The target was the anti-sigma factor antagonist from Treponema, possibly just one domain of it.

Target sequence: MTITENKSSNSLELVISGRLDTGTAPELEAKLKQIDKDTQTLYLNLQNIQYISSAGLRVVLLAHKLMLPTGGKMIIRSPSAFTKQVLEATGMDSILTVE

Starting nanobody, numbered sequentially like the target: QVQLQESGGGLVQPGGSLRLSCAASGFTFSDYYMRWYRQAPGEEREFVAFIKPDGSYTNYADSVKGRFTISRDNGKNTLYLQMNSLKPEDTAVYFCVATDDDWRSSWGQGTQVTVSS

Computed backbone of the complex, before any changes:
């Protein structure tokens, strides 16, 4: 798994590649806890994610929960058809913003 | 217990100025990241300005850049927003927001700013 950071003045995009599973989810969680506090919009770009587990979904939900109390938001970008089906099956598409 | 109280809102003509204050208590103010947000009727909350705990860094929404200035006085536990060159589109309830190092945030009750001729 790789994470690429694209920062702008009010936003941060994390482009996540590979698998988001029990073995890799902790790496994303650590990154999320270290993002700059001036971040108002967090983008998780999932276009290069081939697989996401329940552990991965919990970290995606953590990203949402970090941003919500600040008045900010987390937006999921470019999930594959498979990843989108997983979000729908777990009900997360009703909680999360997907672009 | 974090407590935030905004004040200084009111009615002002276009081109006018207001200074908002946010009095903080119940926590170590100098350890907190501070923001102003605003919300017009029927709209989502909009980021306005951000300031680091020590005041060394500020950031603004593009819509207010050059007109608004966020500042803080850690000796008085007070956050400020100086608003100049006010426009009707600045009409909103303005909230101060305090965030700690663990991303825990607390919101004030808000103060109304109305800009109309």
């Amino acid at each position: 798994m790789t994470i690429t950071e694209n920062k702008s003045s009010n936003s941060l995009e994390l482009v996540i590649s590979g698998r988001l599973d029990t073995g890799t989810a902790p790496e994303l969680e650590a990154k999320l806890k270290q993002i700059d506090k001036d971040t108002q919009t967090l983008y998780l770009n999932l276009q290069n994610i081939q697989y996401i587990s329940s552990a991965g979904l919990r970290v995606v939900l953590l990203a949402h929960k970090l941003m919500l109390p600040t008045g900010g938001k987390m937006i999921i970008r470019s999930p594959s058809a498979f990843t989108k089906q997983v979000l729908e099956a777990t009900g997360m598409d009703s909680i999360l913003t997907v672009e | 217990q974090v407590q935030l109280q905004e004040s200084g809102g009111g009615l002002v003509q276009p081109g006018g100025s207001l200074r908002l204050s946010c009095a903080a208590s119940g926590f170590t103010f100098s350890d907190y990241y501070m923001r102003w947000y605003r919300q017009a009727p029927g709209e989502e909350r909009e980021f306005v300005a951000f300031i680091k705990p020590d005041g060394s860094y500020t950031n603004y929404a593009d819509s207010v850049k050059g007109r608004f200035t966020i500042s803080r006085d850690n000796g008085k536990n007070t956050l400020y927003l100086q608003m100049n060159s006010l426009k009707p589109e600045d009409t909103a309830v303005y909230f101060c927001v305090a965030t700690d190092d663990d991303w825990r945030s607390s919101w004030g009750q808000g103060t109304q700013v109305t800009v109309s001729s």

All structures and binding outcomes here were computed by a model, and none was measured in an assay.

## Step 1: W103->I

For W103->I, the predicted binding verdict was unfavorable. The CDR3 tryptophan had packed against target I35, D36, K37, L66, M67 and T70, whereas the isoleucine variant could not be placed reliably. Isoleucine is hydrophobic too, but was probably too small to span that patch.

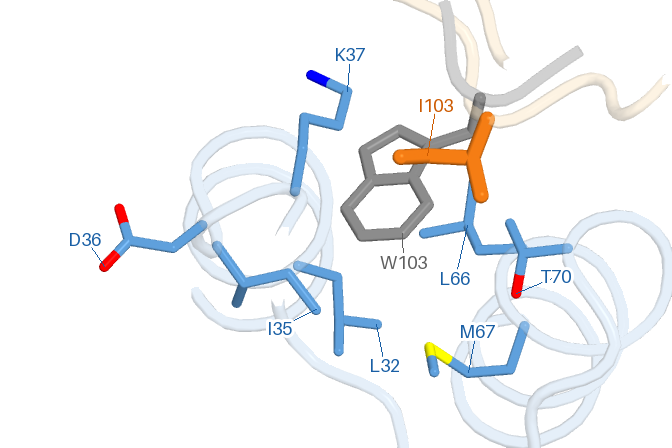
W103->I overlaid on the earlier pose near target I35, K37, L66 and M67, with the old side chain gray, the new one orange and target residues blue. Only one of the repeated predictions is pictured each time, with dashes for its possible hydrogen bonds; the text counts only contacts that most of the models share.

## Step 2: S105->G

The predicted affinity of S105->G came out about even with the working design. In CDR3, serine had rested against target P69, which glycine only grazed. Binder T99 gained packing on target T70, perhaps compensating. Serine stayed.

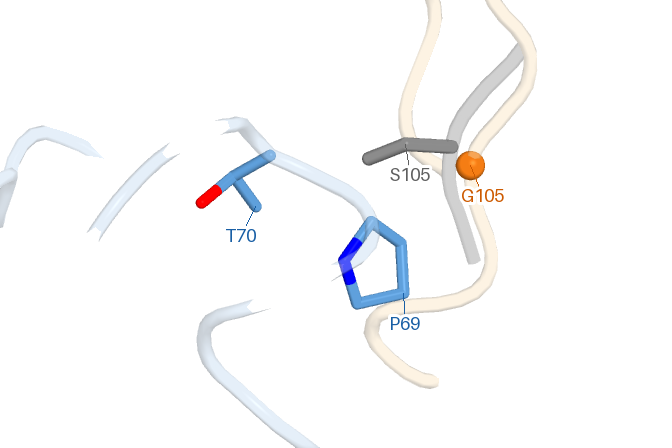
S105->G beside target P69 and T70.

## Step 3: S105->H

S105->H meant a loss for modelled complex formation. Serine's contact with target P69 gave way to an uncertain binding arrangement. Since removing the side chain had been tolerated, the bulk of histidine's ring was a plausible problem.

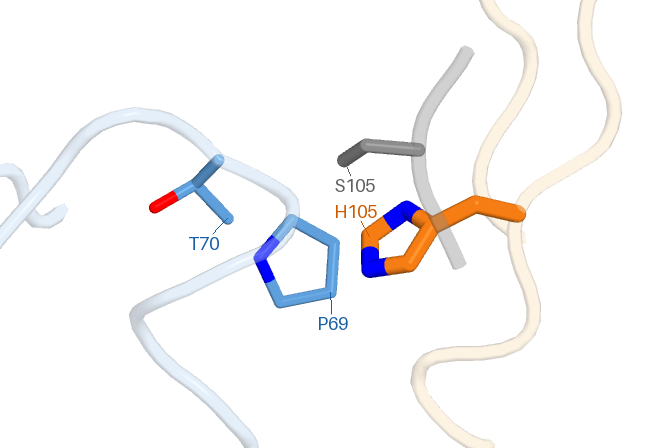
S105->H next to target P69 and T70.

## Step 4: F50->G

The prediction for F50->G was unfavorable. This CDR2 phenylalanine had lain against target K37 and D38, and glycine left no dependable model of the complex. Even charged residues have carbon stretches that a ring can cover, and that cover was presumably missed.

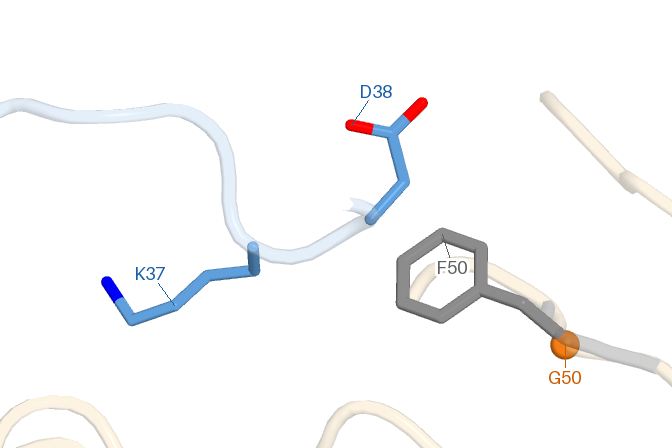
F50->G laid onto the earlier pose, with target K37 and D38.

## Step 5: Y33->D

Y33->D fell behind the working design in predicted affinity. The CDR1 tyrosine had packed on target K37, and with aspartate the binding mode was unresolved. An acid near a lysine looks attractive, but apparently could not replace the ring's surface.

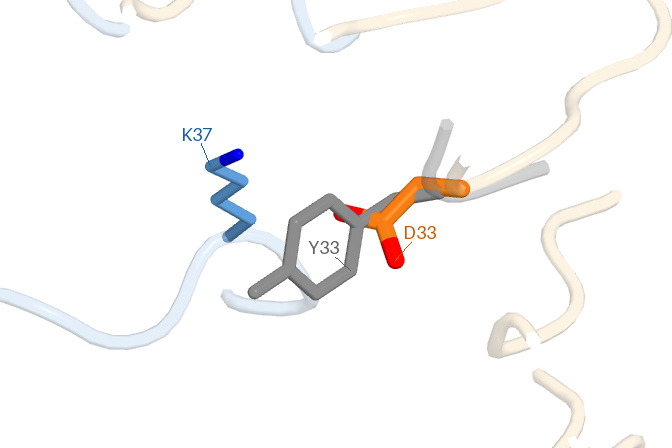
Y33->D near target K37.

## Step 6: Y57->F

Y57->F reduced predicted binding. In CDR2, tyrosine had both packed on target D38 and hydrogen-bonded to it, while the phenylalanine variant had no trustworthy placement. Only the hydroxyl was removed, suggesting that D38 needed a polar partner.

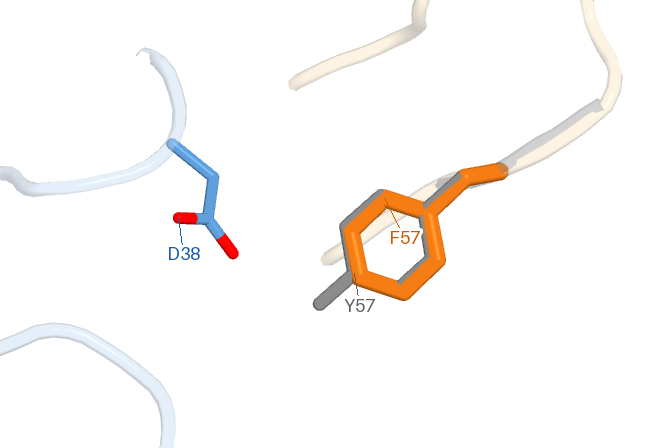
Y57->F superimposed on the earlier pose, with target D38.

## Step 7: Y33->L

For Y33->L, the computed verdict went against the mutation. Tyrosine's packing on target K37 was again replaced by an uncertain complex. Hydrophobicity alone seemed insufficient, perhaps because a flat aromatic face suits a lysine better than branched leucine does.

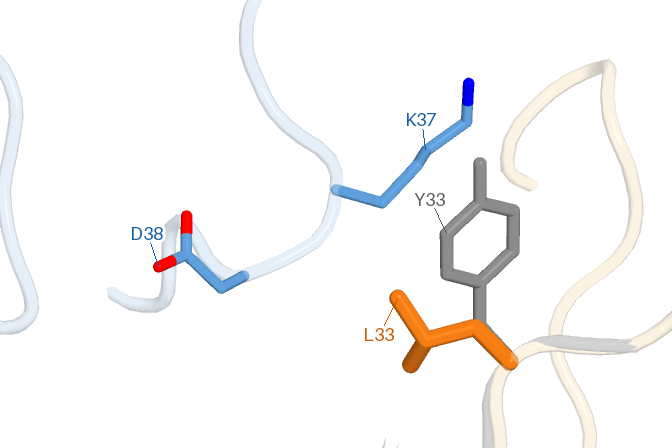
Y33->L overlaid on the earlier pose near target K37 and D38.

## Step 8: N59->L

N59->L came out ahead in predicted affinity and became the working design. The CDR2 asparagine had hydrogen-bonded to target N10 and the backbone of S9, whereas leucine simply packed on N10. Exposed hydrogen bonds compete with water, so nonpolar contact may have been worth more against this loop.

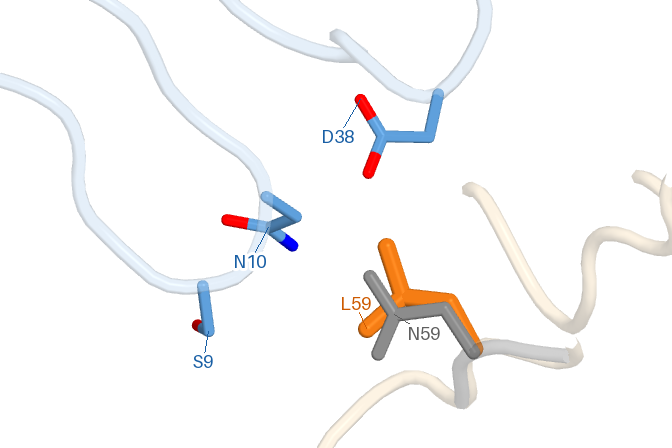
N59->L with target S9, N10 and D38.

## Step 9: R35->K

R35->K brought a large loss in modelled binding. The CDR1 arginine had hydrogen-bonded to the target's K37 backbone and to Q40, also packing on the latter. Lysine kept the charge but gave no reliable complex, so arginine's reach and forked hydrogen-bonding head probably mattered.

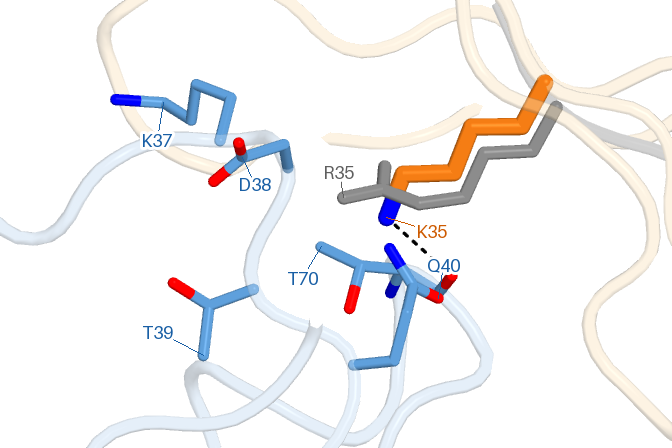
R35->K among target K37, D38, T39, Q40 and T70.

## Step 10: T99->L

The predicted verdict on T99->L was strongly unfavorable. This CDR3 threonine had only brushed target T70, yet the leucine variant could not be positioned with confidence. Losing so faint a contact hardly explained that, though crowding or a disturbed loop might.

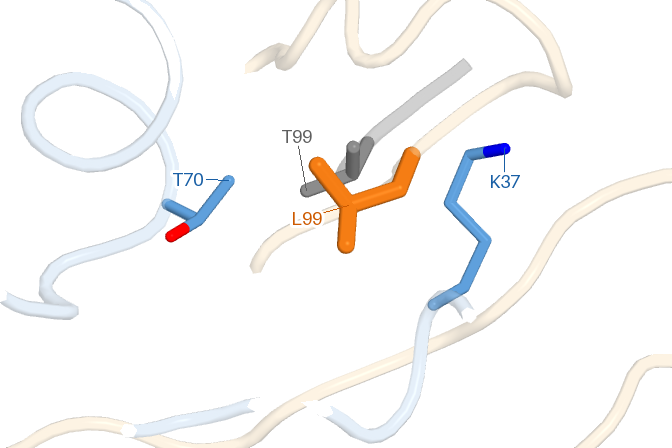
T99->L near target K37 and T70.

## Step 11: W103->L

W103->L trailed the working design by a wide margin in predicted affinity. Tryptophan's broad contact, covering target I35 to K37 plus L66, M67 and T70, gave way to an unresolved interface. As with isoleucine, a smaller aliphatic group seemed unable to stand in for the indole.

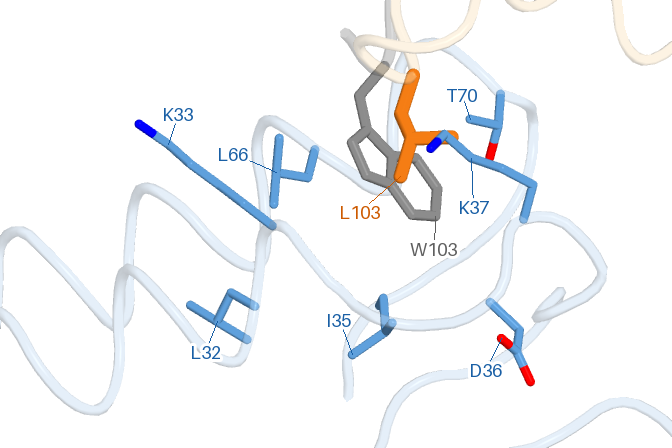
W103->L laid onto the earlier pose, with target residues including I35, K37, L66 and T70.

## Step 12: Y57->K

Y57->K produced a gain in modelled binding and was carried forward. Tyrosine's hydrogen bond and packing with target D38 became a salt bridge, although the lysine also sat near the like-charged target K7. The backbone of binder Y60 gained a hydrogen bond to target N10, while binder L59 lost its packing there. Together with step 6, this suggested that complementing D38 mattered more than keeping a ring.

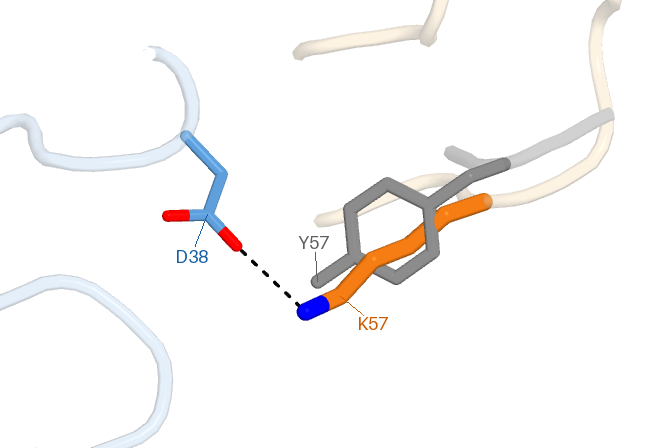
Y57->K beside target D38.

## Step 13: S105->A

For S105->A, the computed verdict was favorable, and alanine joined the working design. Serine had packed on target P69, and alanine reached T70 as well. Binder F47 picked up packing on target N10, and binder T99 on target T70. The T99 contact had also appeared with glycine without a net benefit, so a snugly fitting methyl group was the likelier explanation.

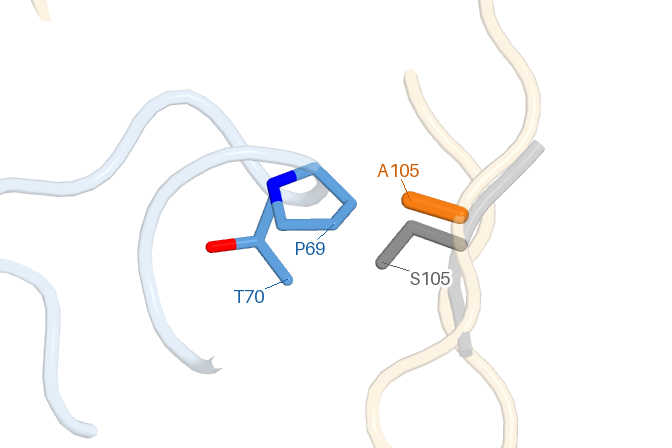
S105->A with target P69 and T70.

## Step 14: A105->H

The predicted affinity of A105->H came out far behind the working design. Alanine had nestled against target P69 and T70, but histidine again left the complex uncertain, consistent with little room at the end of that target helix.

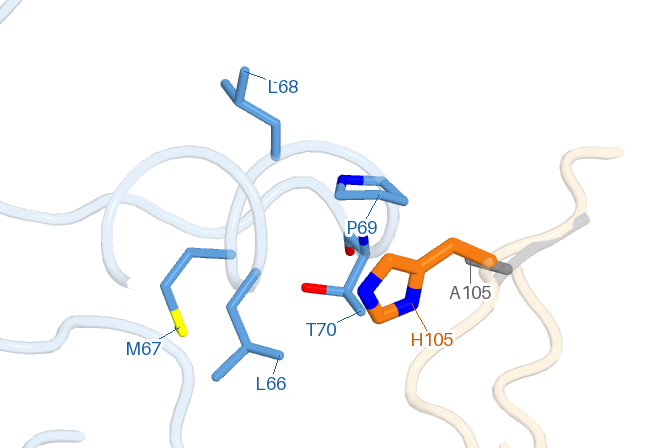
A105->H superimposed on the earlier pose, with target L66 through T70.

## Step 15: F50->N

F50->N cost a great deal of modelled binding. Phenylalanine had covered target K37 and D38, and asparagine yielded no credible arrangement. A small polar group might seem suited to charged neighbors, but apparently could not substitute for the ring's packing.

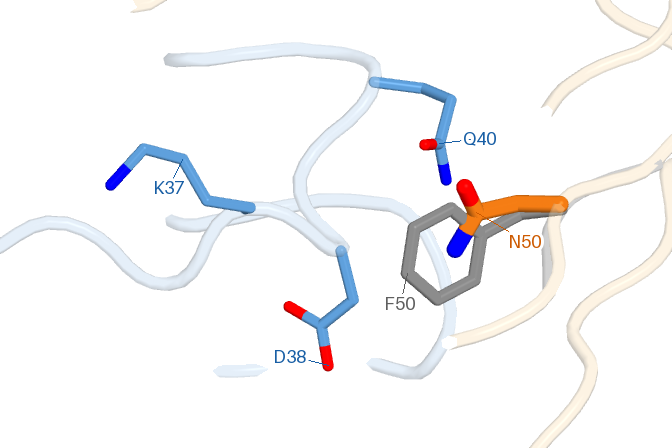
F50->N overlaid on the earlier pose near target K37, D38 and Q40.

## Step 16: L59->T

The prediction for L59->T was strongly unfavorable. Leucine by then packed on target S9 and D38, while threonine only skimmed those residues and N10. Binder F47 lost its packing on target N10. Binder R35 gained packing on target Q40 and binder Y37 a hydrogen bond to it, without making up the difference. Leucine's longer nonpolar side chain probably filled this spot better than threonine or the original asparagine.

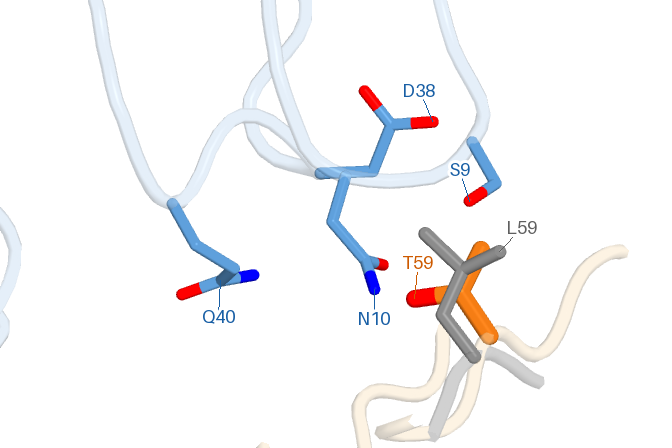
L59->T among target S9, N10, D38 and Q40.

## Step 17: F50->L

F50->L ranked far below the working design in predicted affinity. Phenylalanine's contact with target K37 and D38 again gave way to an unreliable model. With glycine, asparagine and leucine all losing, the ring's size and flatness appeared to matter beyond its hydrophobicity.

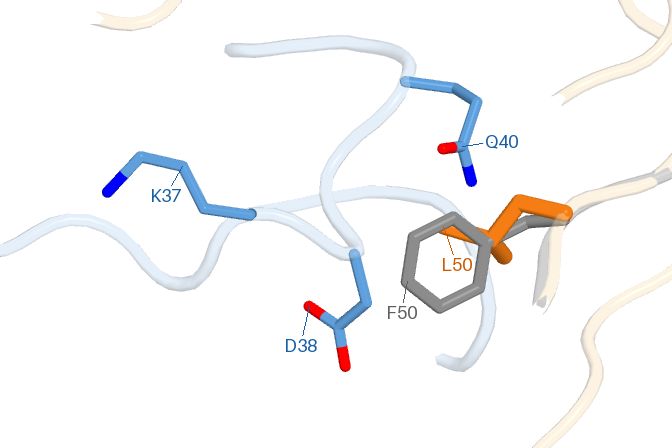
F50->L laid onto the earlier pose, with target K37, D38 and Q40.

## Step 18: Y33->D

Y33->D, repeated in the current working design, caused a large loss in modelled binding. Tyrosine had still packed on target K37, and aspartate again gave no settled complex. The mutations adopted elsewhere had apparently not made this ring dispensable.

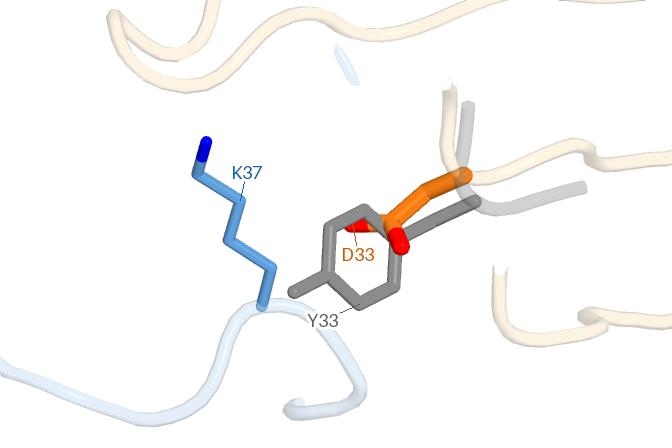
Y33->D beside target K37.

## Step 19: D102->Y

For D102->Y, the predicted verdict was neutral, so aspartate stayed. Both side chains at this CDR3 position made only glancing contact with target K37, which probably explained why such a large chemical change mattered so little.

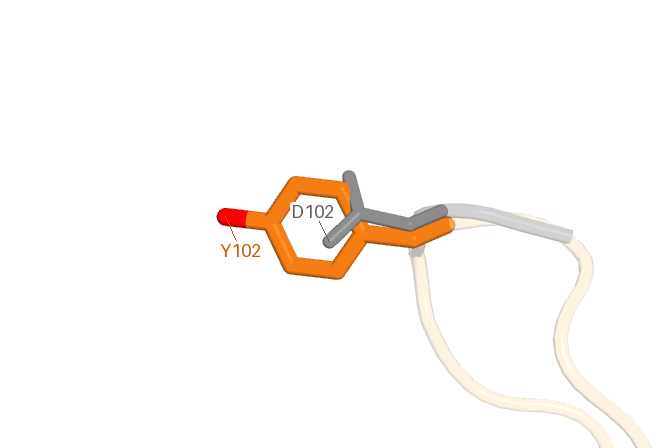
Close-up of D102->Y, with no target residue near enough to be drawn.

## The resulting design and what the predictions favored

The best design came from step 13 and carried N59->L, Y57->K and S105->A. It was predicted to bind far better than the starting nanobody, though its modelled interface was only moderately confident.

Final sequence: QVQLQESGGGLVQPGGSLRLSCAASGFTFSDYYMRWYRQAPGEEREFVAFIKPDGSKTLYADSVKGRFTISRDNGKNTLYLQMNSLKPEDTAVYFCVATDDDWRASWGQGTQVTVSS

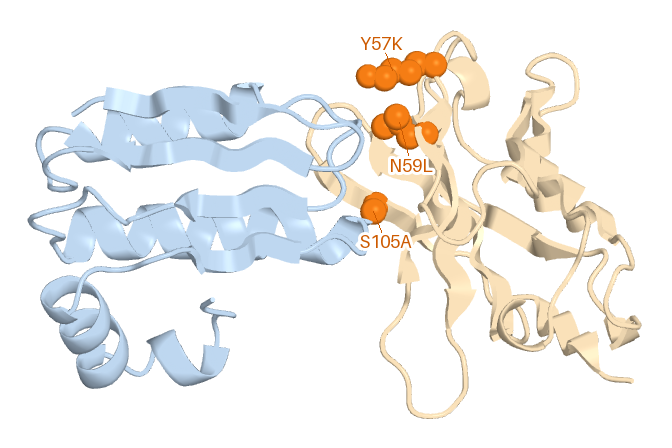
The final complex, with the target pale blue, the binder pale orange and side chains that differ from the start as orange spheres.

Several binder framework residues contributed contacts but were never mutated, so their importance remained untested. Y37 and W107 engaged the target's P69 to G71 stretch, F47 packed on target N10 and Q40, and E44 formed a salt bridge with target K73.

Above all, the predictions favored aromatic cover around target K37. Binder Y33 and F50 packed there, and W103 bridged from that loop to the helix carrying target L66, M67 and T70. They also favored arginine at binder position 35 for the target's K37 backbone and Q40, lysine at 57 to pair with target D38, leucine at 59 against target S9 and D38, and alanine at 105 against target P69 and T70.

The changes to avoid, by these predictions, were smaller or nonaromatic replacements at binder positions 33, 50 and 103, lysine at 35, a purely nonpolar ring at 57, threonine at 59, and added bulk such as leucine at 99 or histidine at 105.